Q: The target is S-adenosylmethionine decarboxylase from a Paracoccaceae bacterium: MHSHILLKATLDASNPLLTNTVFGSSFLIEWIRMNGMNIIGKPVMHKFETQKDCVNKPGGISGIALLCESHVSIHTYPEIQTIYADMFSCKILDKEKNLSFIKRYEPKSMDFDLIFRN

The starting design is a 92-residue minibinder: NKVLEEFKKLLEEAEKKGYKAIAGALYYAIGKESKDEEAKKKGLKIFDEFKDIEDAMNISKEEKELAEKILSLAEEVKSDEFIKSVLRLLIN

Co-folded model of the target and the binder:
């Protein structure tokens, strides 16, 4: 059985998750660890320049981390103060623990889905 | 504010010793505690200068000990999760 968390959240414009790769990396690593999983290596992060890398993400970040049979990712869009993140895991994830973790990062609103694949 | 004074003392030490990640964390923490947006932005800018998380975590044992002290103070004043998360990574 696998679990998939799908997250869309709006954040305050000053929220460092929107633009800072170090804060983005720490979010991904801590999200993995709170679910009792271990990252393989470090997150791969990219920060987008305002004009050249991607027209939809000026100043944003993208990141992904690998686990044994799993991954976690984030994509941020500072101009619309939005993040999209997901976690695909071979573990059965706890909805309330993951909601509590995400809420510590102060979202203004969120769409959170937990889907199970048998 | 005793914690804010301690942050400022640690910042002076970090700047003298060139402890960049520690200085970044302290600027951010001072900015949050004193509602100083310029100090907070300075901390964020310092973290933007690292190439990646591995570069930011490439710190000495003394820097890790300072990060532990800063984390304890940040928990005491219930600072935000963003800086506490980064400090936990620096310690490991």

How does it sit?

A: Every structure and outcome here comes from a computer model, so each is plausible but untested. The binder's Tyr28, Leu44, Phe47, Ile53, Phe82 and Val86 cover a hydrophobic patch around the target's Pro16, Val22 and Phe23. Nearby, the binder's Asp48 and Arg88 form salt bridges with the target's Lys47 and Glu30, respectively.

Q: What does F47W+S85G do? The binder's Phe47 rests on the target's Val22 and Phe23, and its Ser85 hydrogen-bonds to the target's Ser26 and Tyr105.

A: The mutant ranks lower than the start. Trp47 keeps the same partners, while Gly85 only grazes the target. Glycine gives up the hydrogen bonds and may loosen the helix, but either change could be responsible.

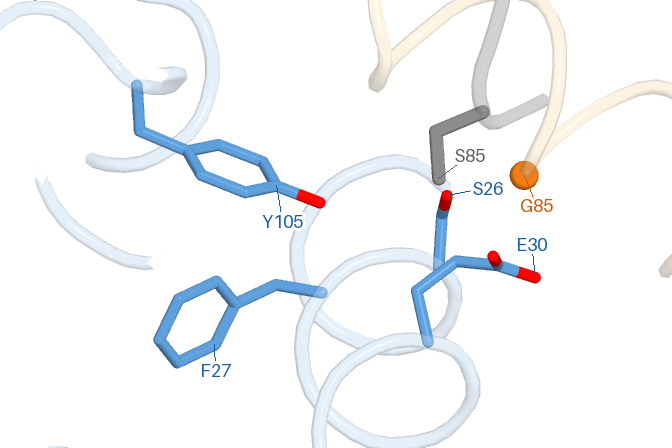
S85G near the target's Ser26, Glu30 and Tyr105, with the old side chain gray, the new orange and target residues blue. In every panel, a dashed line is a polar contact in that particular model; the description keeps to bonds found in a majority of the models.

Q: And F47V, at that same contact with the target's Val22 and Phe23?

A: It comes out far behind in the prediction, with no reliable placement on the target. Valine's branching near the backbone may suit this helix poorly, though no contacts are available to explain the result.

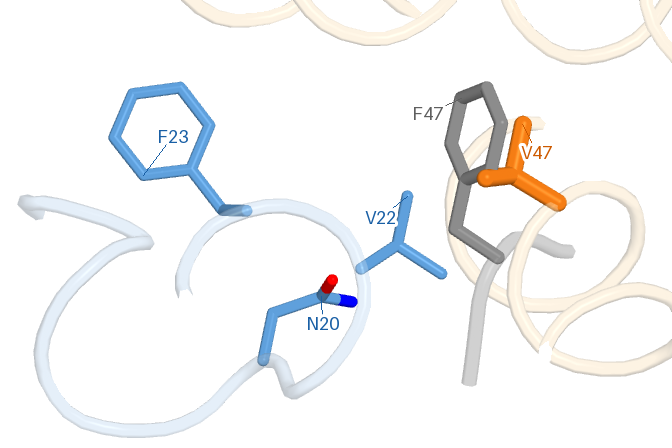
F47V beside the target's Asn20, Val22 and Phe23.

Q: What about L44T? Leu44 lies against the target's Pro16 and Phe23, with a backbone hydrogen bond to Asn20.

A: Predicted affinity is lower. Thr44 keeps those contacts, but the binder's Leu89 leaves the target's Ser26 and Ile29. A shorter, more polar side chain may seat the binder less well.

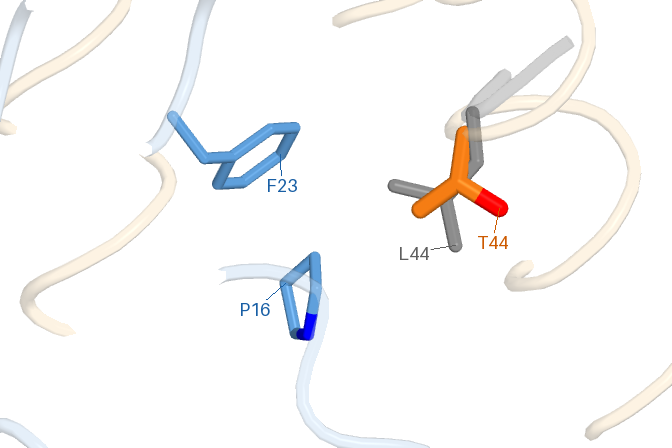
L44T with the target's Pro16 and Phe23.

Q: F50Y+K51E alters loop residues with no lasting target contact. How does it fare?

A: It ranks higher and becomes the best design so far. Tyr50 meets the target's Val22, and Glu51 makes a backbone hydrogen bond to Thr21. The binder's Ile53 adds one to the target's Ser25. The loop seems to settle closer, though neither change can be credited alone.

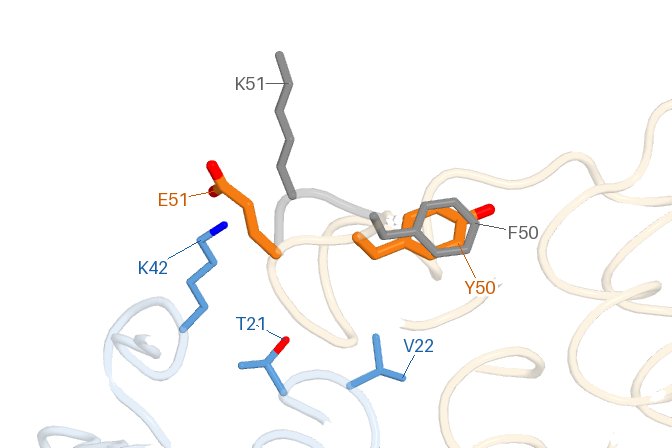
F50Y+K51E near the target's Thr21, Val22 and Lys42.

Q: On that design, what about E51G+F82W? Glu51 has its bond to the target's Thr21, and Phe82 touches Asn15, Pro16, Leu17, Phe23, Tyr105 and Glu106.

A: This is expected to be a weaker binder. Gly51 loses touch with the target, and Trp82 keeps the old partners except Glu106. A floppier loop or a bulkier ring could explain it.

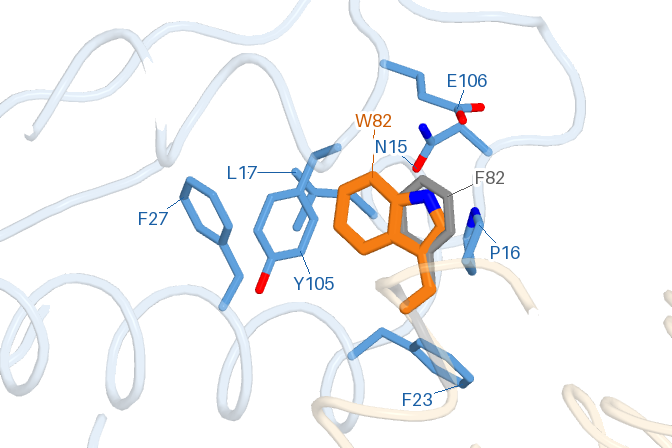
F82W among the target's Asn15, Pro16, Leu17, Phe23 and Tyr105.

Q: And Y50I+I83K? Tyr50 leans on the target's Val22, while Ile83 only brushes Phe23.

A: It ranks far lower, and the model cannot place it with confidence. Lysine may bring a charge too near the hydrophobic patch, or the loop may need its ring.

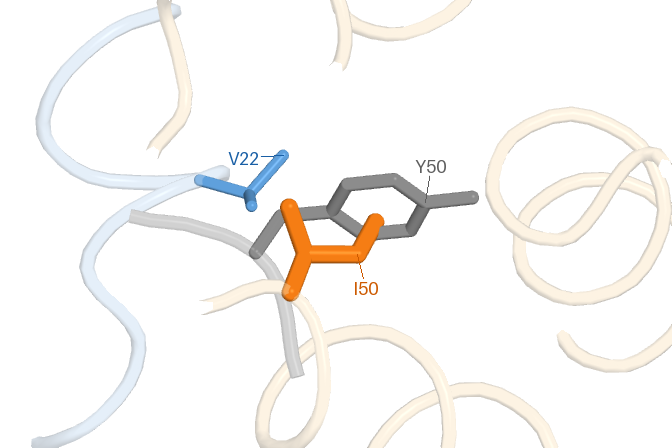
Y50I beside the target's Val22.

Q: How about L44A+I53E? Leu44 contacts the target's Asn20 and Phe23, and Ile53 lies on Val22, Ser25 and Ser26.

A: Predicted affinity is much lower, with no dependable binding position. Alanine removes hydrophobic bulk and glutamate puts a charge beside the target's Val22, so both changes are plausible causes.

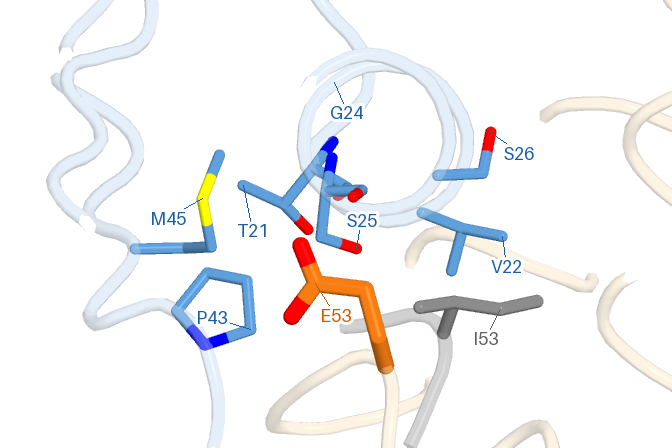
I53E laid onto the earlier design's pose, near the target's Val22, Ser25 and Ser26.

Q: What does F82N do? Phe82 spans the target's Asn15, Pro16, Leu17, Phe23, Tyr105 and Glu106.

A: It comes out ahead in the prediction and is carried forward. Asn82 hydrogen-bonds to the target's Asn15 while still touching Pro16, Phe23 and Tyr105. This partly polar spot may prefer a compact amide to a ring, enough to offset the loss of several contacts around the binder's loop.

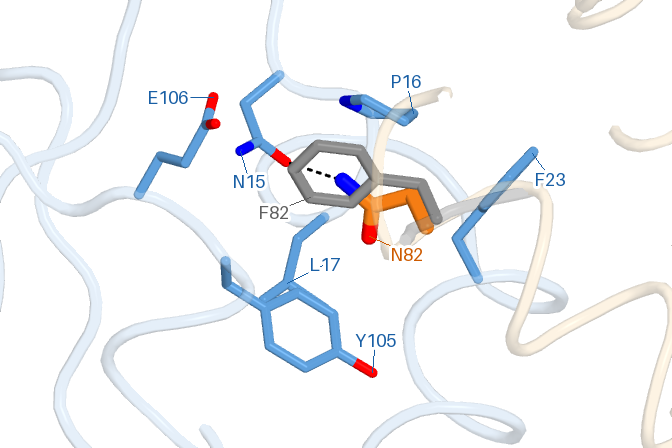
F82N among the target's Asn15, Pro16, Phe23 and Tyr105.

Q: With Asn82 in place, what about M57K? Met57 has no persistent contact with the target.

A: The mutant is expected to be a stronger binder and is now the best design so far. Lys57 sits near the target's Arg33, a like charge, which does not explain the gain. The effect may be indirect, since the binder's Glu51 and Ile53 recover their backbone hydrogen bonds to the target's Thr21 and Ser25.

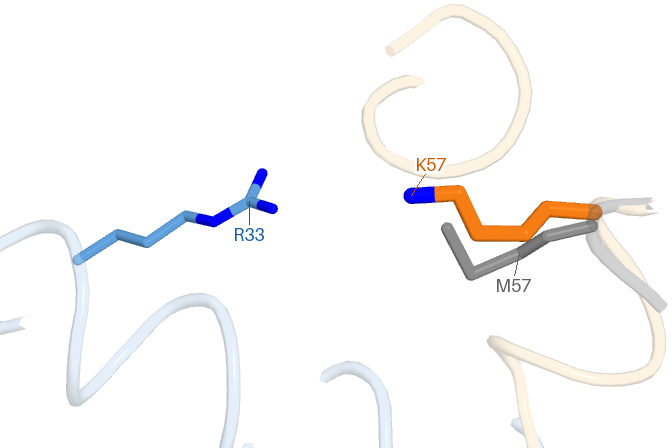
M57K near the target's Arg33.

Q: And E51R? Glu51 now has a salt bridge to the target's Lys42 as well as its backbone bond to Thr21.

A: It ranks about level, so Glu51 stays. Arg51 keeps the backbone bond, and the binder's Asp55 takes up a salt bridge with the target's Lys42, perhaps making up for the lost one.

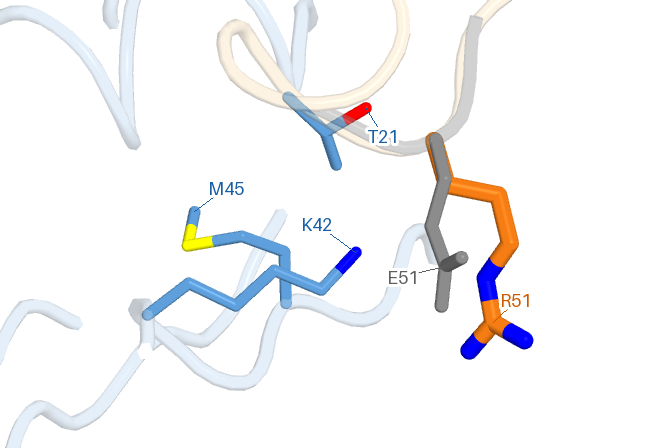
E51R with the target's Thr21, Lys42 and Met45.

Q: What happens with D52V+R88N? Asp52 pairs with the target's Lys42, and Arg88 pairs with Glu30 while lying near Arg104.

A: It falls far behind in the prediction. Val52 and Asn88 hardly reach the target, and the binder's Asp48 loses the target's Lys47. Losing these salt bridges probably outweighs a new one between the binder's Glu54 and the target's Lys42, but the two changes cannot be separated.

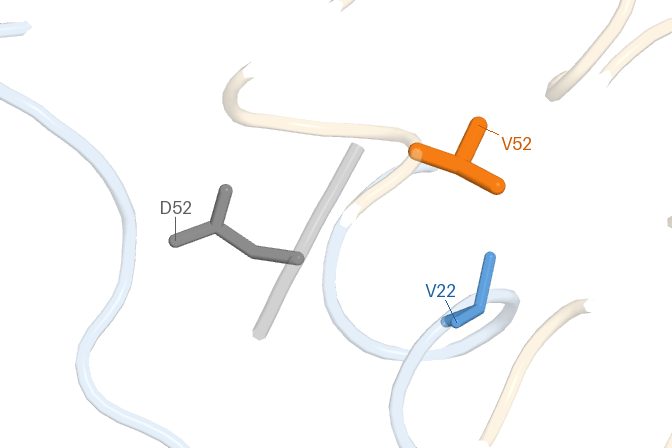
D52V near the target's Val22, with the old binder laid onto the new pose.

Q: How does E51R+E81K compare? Glu51 contacts the target's Thr21 and Lys42. Glu81 touches Tyr105 and forms a salt bridge with Arg104, close to the like-charged Glu30.

A: Predicted affinity is lower. Arg51 keeps its backbone bond, while Lys81 pairs with the target's Glu30 but faces Arg104's positive charge. Since E51R alone makes little difference, E81K is the likelier cause, suggesting that the target's Arg104 is the more useful partner here.

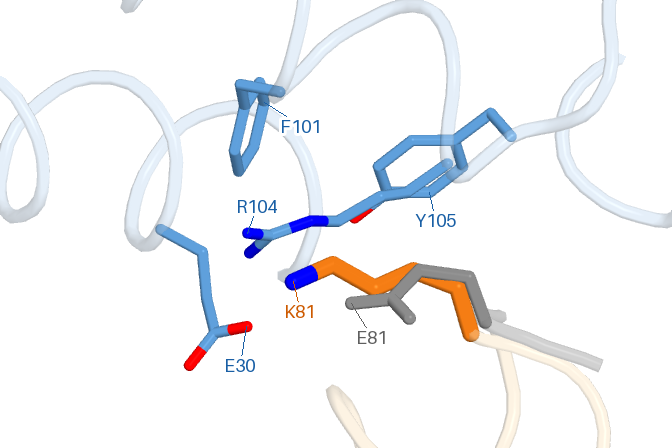
E81K among the target's Glu30, Arg104 and Tyr105.

Q: What about Y28I? Tyr28 rests against the target's Pro16 and Phe23.

A: The prediction is essentially unchanged, and Tyr28 is kept. Ile28 loses the target's Pro16 but holds Phe23, so a nonaromatic hydrophobic side chain appears sufficient.

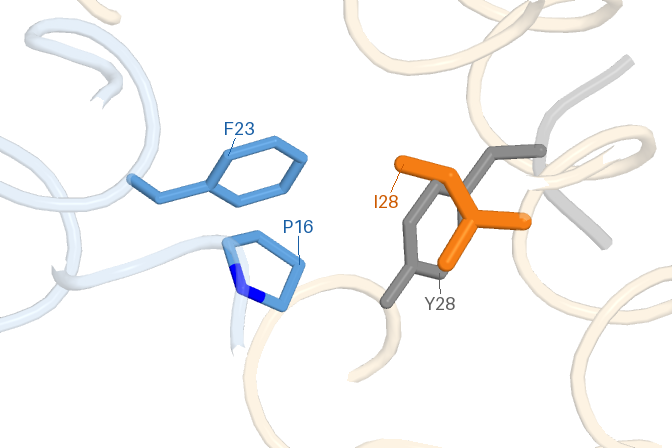
Y28I with the target's Pro16 and Phe23.

Q: And L89K? Leu89 sits against the target's Ser26, Ile29 and Glu30.

A: This is expected to be a much weaker binder. Lys89 still reaches the target's Ser26 and Ile29, but its charge lands near Arg33. Repulsion and poorer hydrophobic cover of Ile29 are likely reasons.

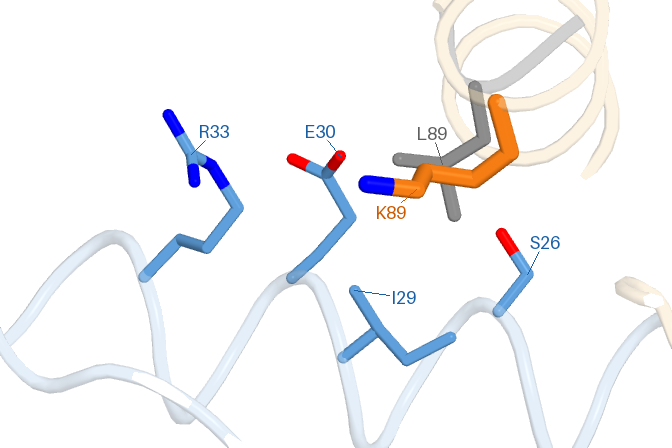
L89K among the target's Ser26, Ile29, Glu30 and Arg33.

Q: How does E51R+E81L do? Glu51 and Glu81 form salt bridges with the target's Lys42 and Arg104, respectively.

A: It ranks far lower. Arg51 lies near the target's like-charged Lys42. Leu81 touches Phe101, Arg104 and Tyr105 and gains a backbone hydrogen bond, but cannot form a salt bridge. With E51R tolerated alone, this again points to the value of an acid at the binder's position 81.

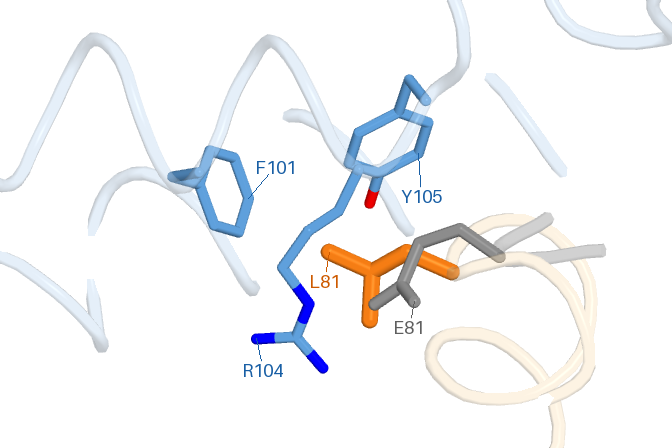
E81L with the target's Phe101, Arg104 and Tyr105.

Q: What does F47A do? Phe47 still covers the target's Val22 and Phe23.

A: It comes out roughly even, and Phe47 stays. Ala47 touches only the target's Val22, so the ring seems dispensable here. The earlier valine result may therefore reflect shape or helix preference more than lost bulk, though it comes from a different background.

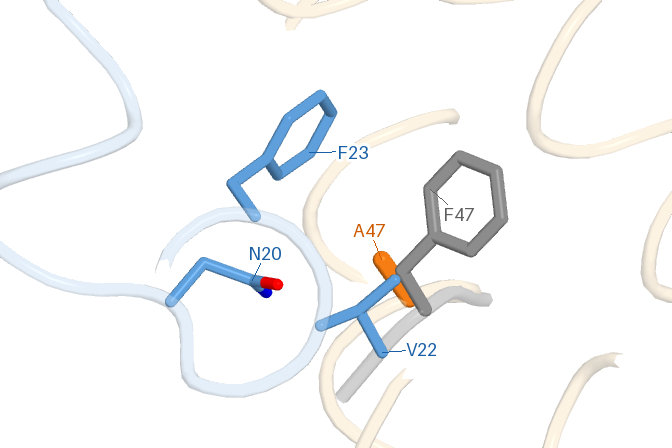
F47A beside the target's Asn20, Val22 and Phe23.

Q: And F47H, facing the same Val22 and Phe23 on the target?

A: Predicted affinity is much lower. His47 touches both, but the binder's Lys40 and Ile53 lose hydrogen bonds to the target's Ser14 and Ser25, respectively. Burying a polar ring against this patch may cost more than leaving the space empty.

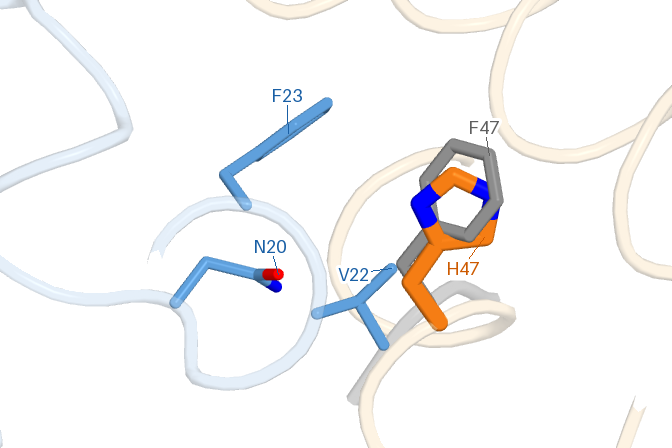
F47H beside the target's Asn20, Val22 and Phe23.

Q: What about E54K? Glu54 lies against the target's Ile29 and Lys42.

A: The mutant lands far behind in the prediction. Lys54 touches only the target's Lys42, and the binder's Asp48 and Ile53 lose contacts too. A positive charge beside that lysine probably unsettles this side of the interface.

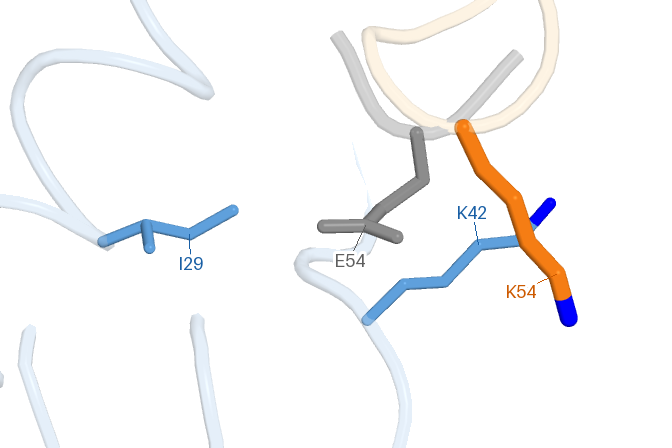
E54K with the target's Ile29 and Lys42.

Q: And E51K+I53S? Glu51 contacts the target's Thr21 and Lys42, and Ile53 nestles against Val22, Ser25 and Ser26.

A: It is expected to be a far weaker binder. Lys51 only skims the target, and Ser53 makes no lasting contact. Because arginine is tolerated at position 51, losing the isoleucine is the likelier cause, although neither change is tested alone.

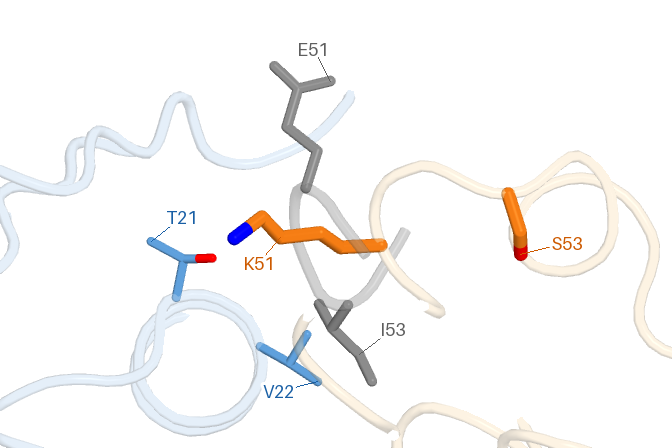
E51K+I53S near the target's Thr21 and Val22, with the old binder laid onto the new pose.

Q: Which design is best overall?

A: The one carrying F50Y+K51E+M57K+F82N, which ranks far higher than the start and has a confidently predicted interface: NKVLEEFKKLLEEAEKKGYKAIAGALYYAIGKESKDEEAKKKGLKIFDEYEDIEDAKNISKEEKELAEKILSLAEEVKSDENIKSVLRLLIN

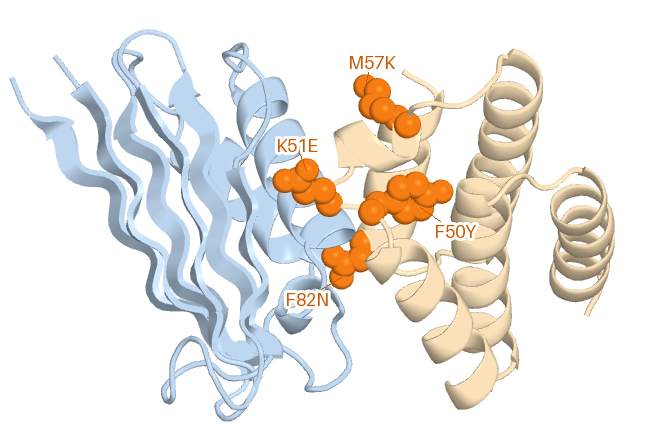
The final complex, with the target pale blue, the binder pale orange and side chains that differ from the start as orange spheres.

Q: What does this target want from a binder?

A: The predictions favor hydrophobic cover of the target's Val22, Phe23 and Ile29, with leucine at binder positions 44 and 89 and probably isoleucine at 53. Binder position 28 accepts tyrosine or isoleucine, and 47 accepts phenylalanine or alanine, but valine and histidine do poorly there.

Around that patch, they favor polar partners: the binder's Asn82 by the target's Asn15, Glu81 by Arg104, Glu54 by Lys42, and probably Asp52 by Lys42 and Arg88 by Glu30. The binder's Tyr50 and Glu51 help as a pair, though position 51 also takes arginine, and Lys57 helps for unclear reasons. They weigh against lysine at binder positions 54 and 89, against losing the acid at 81, and against polar side chains on the hydrophobic patch.